# Nanobody designs against a Streptomyces carrier domain-containing protein

Target, a carrier domain-containing protein from Streptomyces: MTVHQEPRSDTERLVAEIWQEVLGIDGVGAHDNFFELGGHSLLATQVANKIDLLTDVQIDLKFFFRNPTVADLARHLLDLLREES

Starting nanobody, numbered sequentially along the chain: QVQLVQSGGGLVQAGGSLRLSCAASVRVTWLPAIGWYRQAPGKQRELVADIDSRGSTNYADSGKGRFTISRDNAKNTVYLQMNRLKPEDTAVYYCHAITPSRGGRNAWGQGTQVTVSS

A model of the two together, with the target as the first chain:
């Protein structure tokens, strides 16, 4: 099985840009922790809502709280987008 | 849903210029592609120009050299600058975007008439 960096990289870029918008900051990296950057549950809800608006995929907030990095969220989003139904 | 709201358009003499605008309800850098299609009476809708999330532009041959797509990321807006307009450019112009959803869902603006008189 081959995992292409570009699809994950594009998804990580999208997630990072959404976080930057919601948190009001620049320079979000793939391994930054949402809550260490100043995030909290209301802002996490805003992130999930923006992802839903763009992708029609609802991110489970329990997953987000347990896996609070850009890379983790982007991988989860990419997996959900690849579910072809 | 991503919403696209167009402005600009109208009647112009051949050789003239128009600028079309399209405001998105999200950051334009979040969209895999955003740009413009057009449809003249009795013809199929055709791509005019688009720009991807990284800023790379693509132009159809019909407007190449005369049309320029650009964006203002702070305003969530893309522009189509159309110079040296010809009667053949007469059409309804549609803003179009691809969203990063499963299968790449399309979003369309409401359309604006561009009429180029000789």
């Amino acid at each position: 099985m081959t995992v292409h960096q570009e699809p994950r990289s594009d998804t990580e870029r999208l997630v990072a840009e959404i976080w930057q918008e919601v948190l009001g900051i620049d320079g979000v990296g793939a391994h930054d922790n949402f809550f260490e950057l100043g995030g909290h549950s209301l802002l996490a809800t805003q992130v999930a809502n923006k992802i839903d608006l763009l992708t029609d995929v609802q991110i489970d907030l329990k997953f987000f709280f347990r896996n609070p990095t850009v890379a983790d969220l982007a991988r989860h989003l990419l997996d959900l987008l690849r579910e072809e139904s | 849903q991503v919403q696209l709201v167009q402005s600009g358009g109208g009647l112009v003499q051949a050789g003239g210029s128009l600028r079309l605008s399209c405001a998105a309800s999200v950051r334009v850098t979040w969209l895999p592609a955003i740009g413009w299609y057009r449809q003249a009476p009795g013809k199929q809708r055709e791509l005019v120009a688009d720009i991807d999330s990284r800023g790379s532009t693509n132009y159809a041959d019909s407007g190449k050299g005369r049309f320029t797509i650009s964006r203002d990321n702070a305003k969530n807006t893309v522009y189509l600058q159309m110079n040296r307009l010809k009667p053949e450019d007469t059409a309804v112009y549609y803003c179009h975007a691809i969203t990063p959803s499963r299968g790449g869902r399309n979003a369309w603006g409401q359309g604006t008439q561009v009429t180029v008189s000789s």

All structures and effects on binding were computed rather than measured.

## 1. R27Y

The predicted verdict on R27Y was strongly detrimental relative to the starting design, the initial baseline. Arg27, in binder CDR1, had formed a salt bridge with target Glu21, whereas the variant could not be placed reliably. A neutral, rigid ring may have suited this acidic spot less well than a flexible, positive side chain.

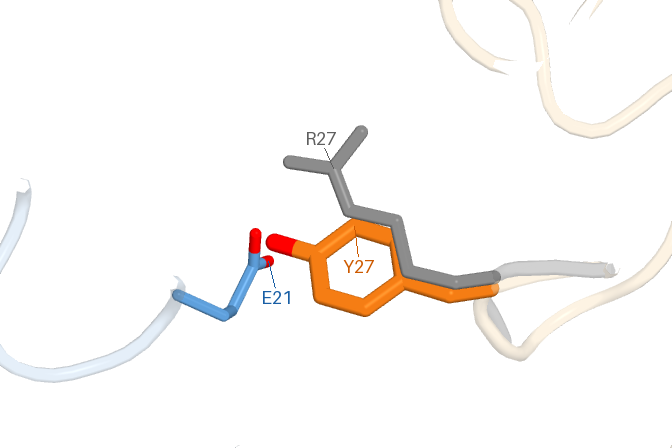
R27Y near target Glu21, with the variant overlaid on the earlier pose (old side chain gray, new one orange, target residues blue). These views use one predicted model apiece and draw its polar contacts as dashes; the discussion ignores those that don't recur across predictions.

## 2. P100W

On this prediction, P100W weakened binding. Pro100, in binder CDR3, had rested against the helical target residues Leu14, Leu54 and Thr55. No dependable pose emerged with tryptophan, which may have been too bulky or lacked proline's restraint on the loop.

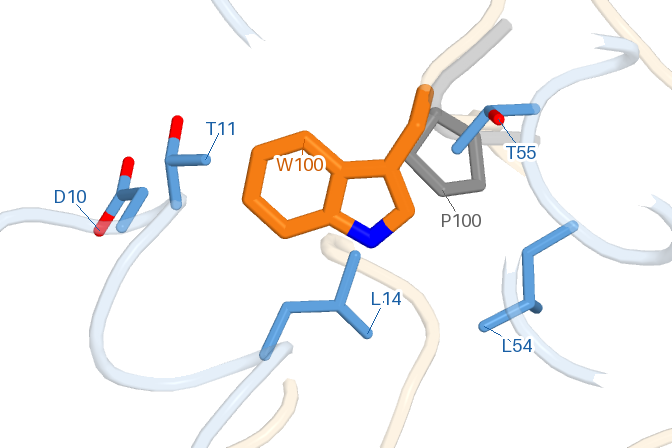
P100W with target Asp10, Thr11, Leu14, Leu54 and Thr55.

## 3. T99E/R102P/R105G

Binder CDR3 was changed by T99E/R102P/R105G, and severe impairment of binding was predicted. Thr99 had grazed target Leu54. Arg102 had hydrogen-bonded to the target backbone at Leu80, Leu81 and Glu83 while lying against Leu81 and Glu84, and Arg105 had paired with target Asp56. The variant's placement was uncertain. Removing two positive charges and adding a negative one plausibly disfavored this acidic region, although no change was isolated.

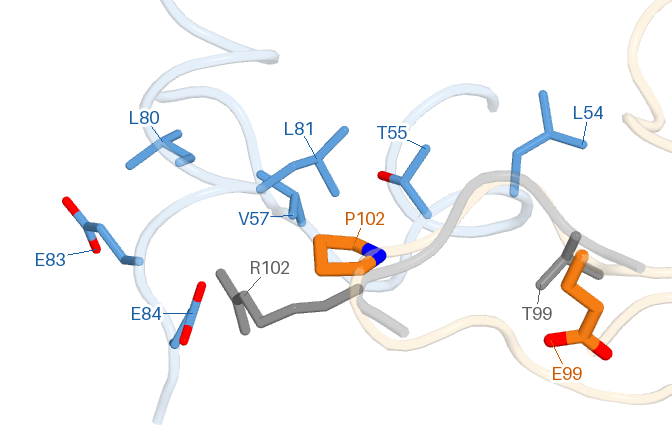
R102P and T99E near target Leu54, Thr55, Leu80, Leu81, Glu83 and Glu84, with the variant overlaid on the earlier pose.

## 4. W30M/S101R/R102N

Computationally, the binder carrying W30M/S101R/R102N bound less favorably than the baseline. Trp30, in CDR1, had covered target Leu14, Glu17, Ile18, Glu21, Lys50 and Leu54 and hydrogen-bonded to Glu17. Binder Ser101 had sat against target Thr55. The variant had no well-defined pose. Losing the aromatic ring, enlarging residue 101 or shortening the reach of residue 102 toward the target backbone could each have contributed.

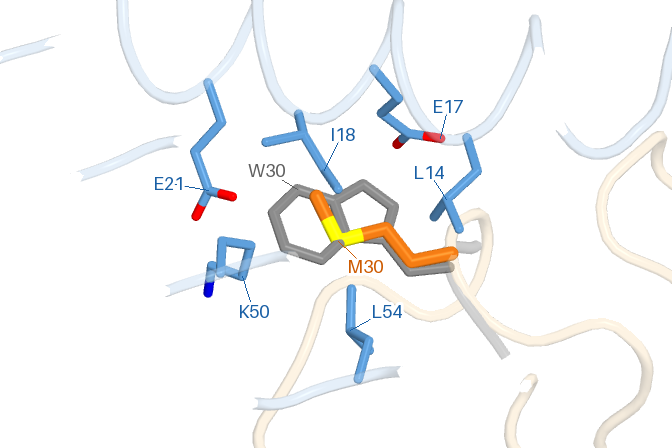
W30M with target Leu14, Glu17, Ile18, Glu21, Lys50 and Leu54.

## 5. V26F/R27H/R102D

The V26F/R27H/R102D variant looked like a far worse binder than the baseline in the prediction, and its pose was unresolved. Val26, in binder CDR1, had made hydrophobic contact with target Leu53 and Leu54. Phenylalanine might have crowded them, histidine would largely lack the charge for target Glu21, and aspartate might have been repelled by target Glu83 and Glu84. These effects could not be separated.

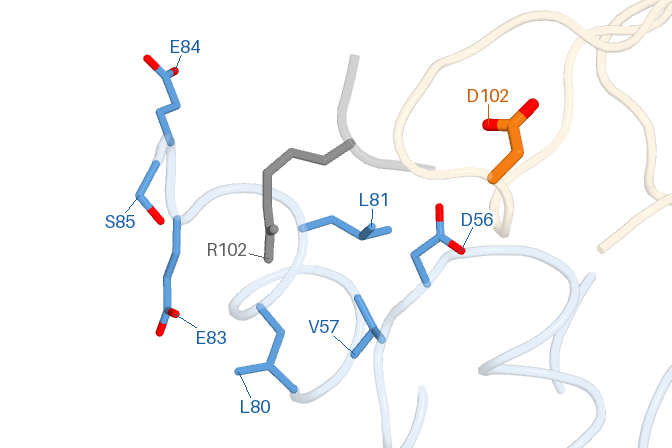
R102D near target Asp56, Leu80, Leu81, Glu83 and Glu84, with the variant overlaid on the earlier pose.

## 6. W30Y

The computed verdict on W30Y was beneficial, and the variant became the baseline. Binder Tyr30 covered the same target residues as tryptophan, but its side chain hydrogen-bonded to Glu21 instead of Glu17. A smaller ring with a terminal hydroxyl may have better matched this hydrophobic patch and its acidic rim. The gain came despite losing binder Arg27's salt bridge to Glu21 and binder Arg102's hydrogen bond to Leu80, so that salt bridge alone was unlikely to explain the R27Y result.

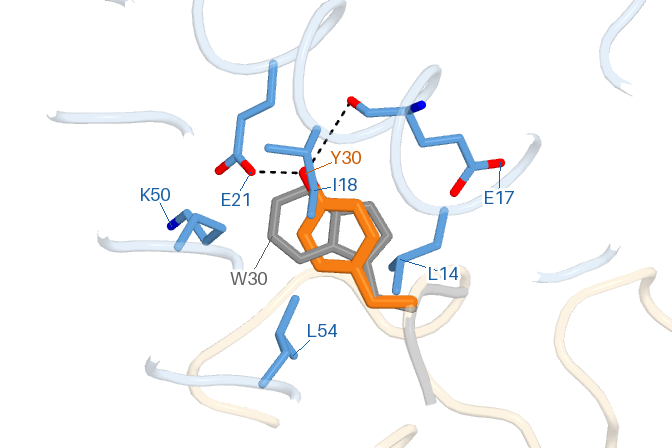
W30Y with target Leu14, Glu17, Ile18, Glu21, Lys50 and Leu54.

## 7. T29S/A33V/P100W

By prediction, T29S/A33V/P100W made binding much weaker than in the W30Y baseline, leaving no trustworthy pose. In binder CDR1, Thr29 had hydrogen-bonded to target Glu17, while Ala33 had no persistent target contact. P100W, already unfavorable alone, was a likely contributor, though the other changes could have added to the loss.

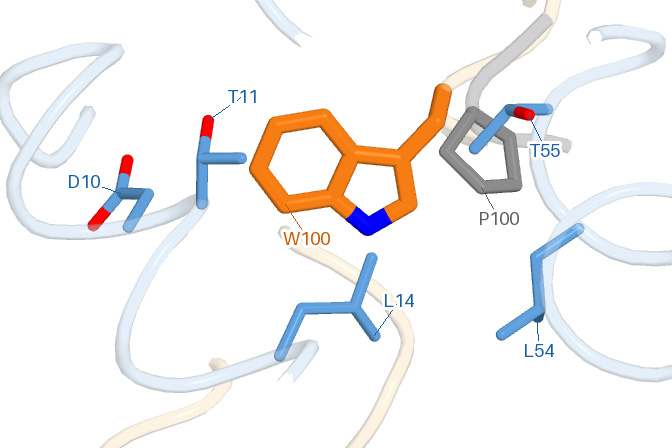
P100W with target Asp10, Thr11, Leu14, Leu54 and Thr55.

## 8. T29S

The binder was changed by T29S alone, and the predicted consequence was impaired binding. Serine kept the hydroxyl and its hydrogen bond to target Glu17, giving up only a methyl group, and binder Val26 regained contact with target Leu53. These contacts did not explain the decline.

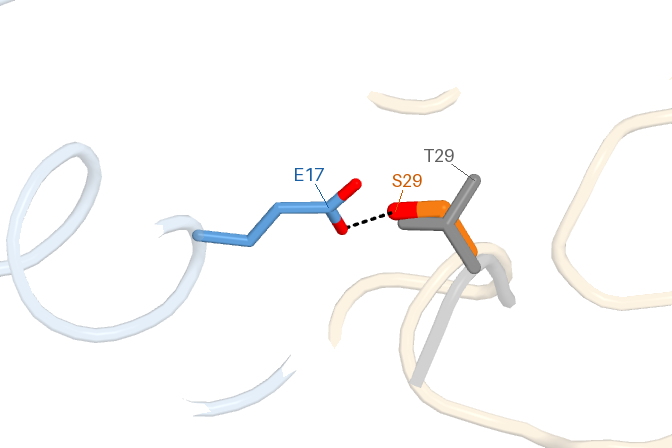
T29S with target Glu17.

## 9. P100L

The binder carrying P100L was computed to bind far less favorably than the baseline and could not be positioned with confidence. Leucine was chemically compatible with target Leu14 and Leu54, which proline had contacted along with Thr55. Hydrophobicity therefore seemed insufficient, with proline's compact shape or backbone restraint probably mattering too.

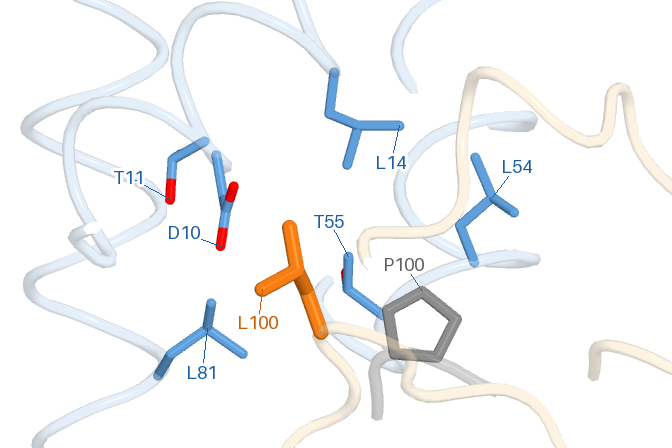
P100L with target Asp10, Thr11, Leu14, Leu54, Thr55 and Leu81.

## 10. T29S/D52N/N106E

The T29S/D52N/N106E variant looked like a better binder than the baseline in the model and replaced it, retaining W30Y. Binder Ser29 still hydrogen-bonded to target Glu17. Binder residues 52 (CDR2) and 106 (CDR3) had no lasting target contact before or after. Binder Val26 again met target Leu53, and Arg102 recovered its bond to the target Leu80 backbone. Since T29S alone had been unfavorable, the gain apparently required one or both of the other changes, perhaps acting indirectly on loop conformation.

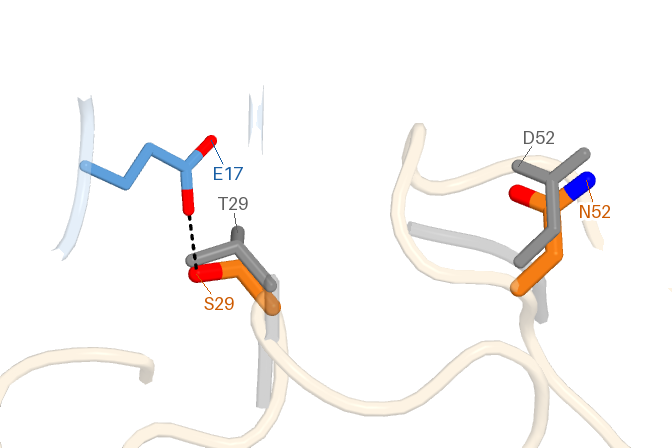
T29S and D52N with target Glu17.

## 11. L31W

L31W was predicted to be strongly detrimental against the new baseline. Leu31, in binder CDR1, had only brushed target Leu54, and the tryptophan variant gave no reliable pose. A large ring may have disturbed the loop that presented neighboring Tyr30, so sparse contact did not necessarily mean spare room.

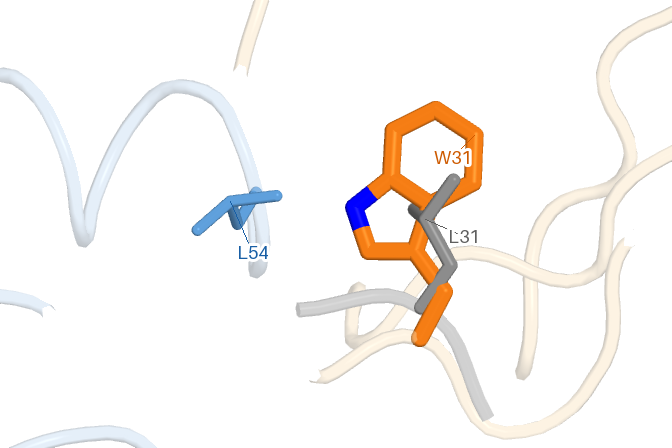
L31W near target Leu54, with the variant overlaid on the earlier pose.

## 12. S29Y/P100G/R102Y

On this prediction, S29Y/P100G/R102Y greatly weakened binding, and the pose was indeterminate. The changes replaced the binder's small hydrogen-bonding partner for target Glu17, the proline against target Leu14, Leu54 and Thr55, and the arginine bonded to the target's C-terminal backbone. Added bulk, a looser CDR3 and lost charge were all possible causes.

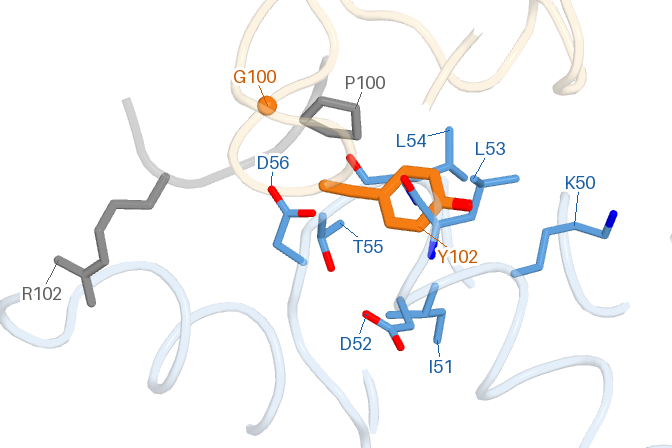
R102Y and P100G near target Lys50 through Asp56, with the variant overlaid on the earlier pose.

## 13. S53N

Binder CDR2 was changed by S53N, with essentially no net effect on predicted binding, and the baseline was kept. Ser53 had lightly contacted target Arg13, whereas asparagine lightly contacted Asp10. This peripheral position seemed to accept either small polar residue. Binder Arg102 lost its bond to the target Leu80 backbone without evident cost.

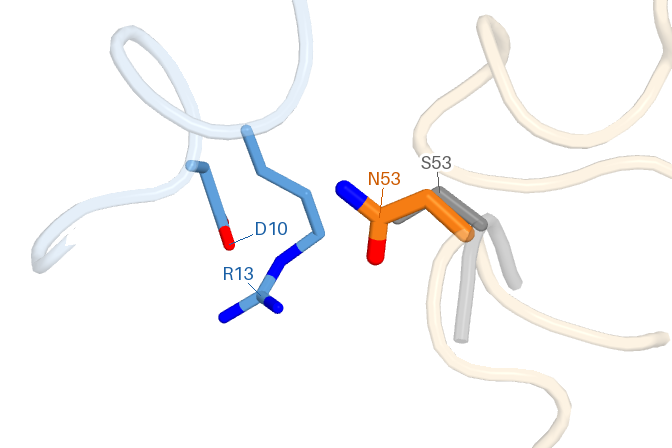
S53N with target Asp10 and Arg13.

## 14. P100Y

Computationally, the binder carrying P100Y bound much less favorably than the baseline. Tyrosine kept contact with target Leu14 but lost Leu54 and Thr55. As with tryptophan and leucine, the larger side chain apparently could not reproduce proline's fit between the target helices.

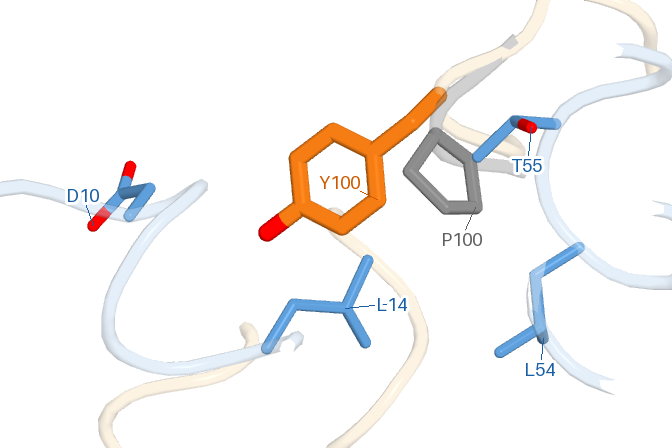
P100Y with target Asp10, Leu14, Leu54 and Thr55.

## 15. S101L

In the prediction, the S101L variant looked like a far worse binder than the baseline. Binder Leu101 exchanged serine's contact with target Thr55 for Thr11, Leu14, Leu77 and Leu81. Meanwhile, binder Ser29 lost its hydrogen bond to Glu17, Arg54 its salt bridge to Asp10, and Pro100 its contact with Thr55. Accommodating leucine probably shifted the binder, costing more than the new hydrophobic contacts returned.

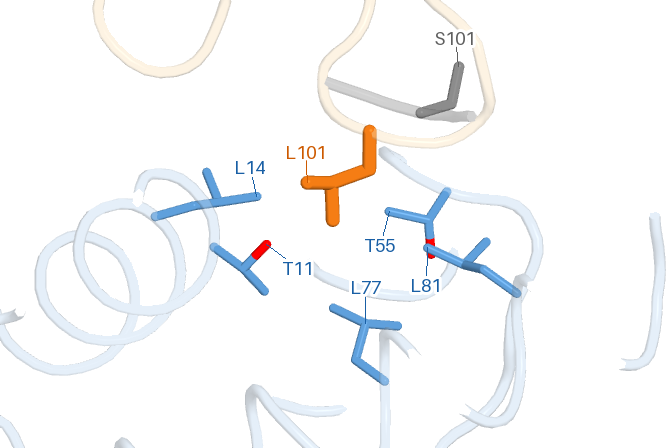
S101L with target Thr11, Leu14, Thr55, Leu77 and Leu81, with the old binder overlaid on the new pose.

## 16. R54E/P100N/R105N

The computed verdict on R54E/P100N/R105N was strongly detrimental. Arg54, in binder CDR2, had paired with target Asp10 while lying against the like-charged Arg13. The variant adopted a different pose, in which binder Glu54 formed a salt bridge with target Arg66, Asn100 just reached target Leu61, and Asn105 had no stable contact in place of the bridge to Asp56. Losing both salt bridges and the proline together probably undermined the original arrangement.

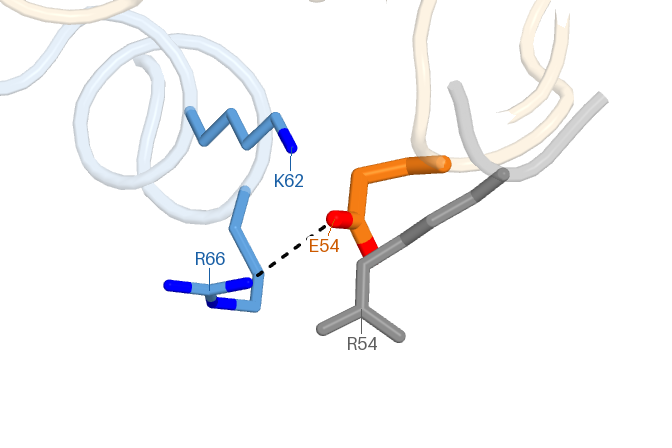
R54E with target Lys62 and Arg66, with the old binder overlaid on the new pose.

## 17. V26L

V26L was predicted to make binding much weaker. Like valine, binder Leu26 lay against target Leu53 and Leu54, while binder Arg102 lost contact with target Glu84. These modest differences did not account for so large a decline, although valine's shorter, beta-branched shape may have fitted better.

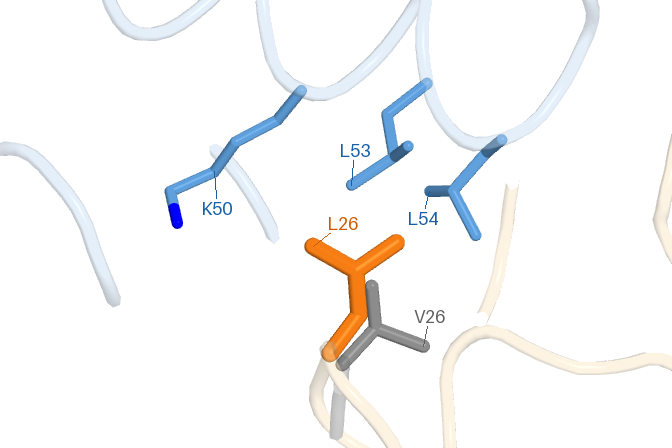
V26L with target Lys50, Leu53 and Leu54.

## Final design

The best design was that of section 10, carrying T29S/W30Y/D52N/N106E. It was predicted to bind far better than the starting nanobody, with moderate confidence in the modelled interface.

Final sequence: QVQLVQSGGGLVQAGGSLRLSCAASVRVSYLPAIGWYRQAPGKQRELVADINSRGSTNYADSGKGRFTISRDNAKNTVYLQMNRLKPEDTAVYYCHAITPSRGGREAWGQGTQVTVSS

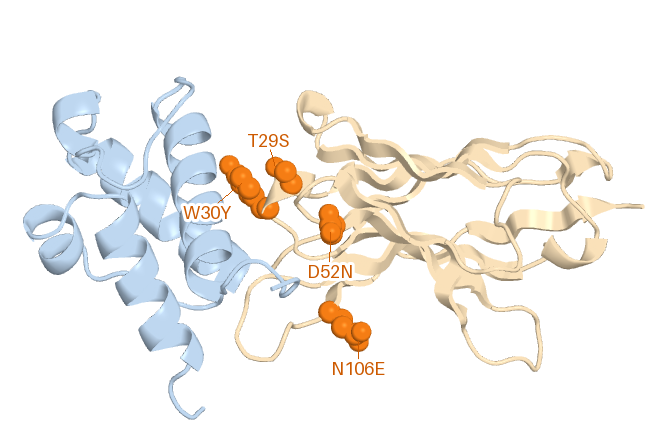
The final complex, with the target pale blue, the binder pale orange and side chains differing from the start as orange spheres.

## What the predictions favored

The predictions favored a close fit on the target's hydrophobic patch of Leu14, Ile18, Leu53 and Leu54. On the binder, this meant valine at 26, proline at 100, a small residue such as serine at 101, and an aromatic ring at 30, preferably tyrosine, which also hydrogen-bonded to target Glu21 and the Glu17 backbone. A small hydroxyl residue at binder position 29 engaged Glu17, with serine favored only alongside D52N/N106E.

Around this patch, the modelled interface placed binder arginines against acidic target residues: Arg27 beside Glu21, Arg54 with Asp10, Arg105 with Asp56, and Arg102 against Glu84 and the backbone of Leu80, Leu81 and Glu83. Only Arg27 was changed alone, so support for the others was less direct. The predictions argued for keeping these arginines and Pro100, and for avoiding larger side chains at binder positions 26, 31 and 101, even where they offered more hydrophobic contact.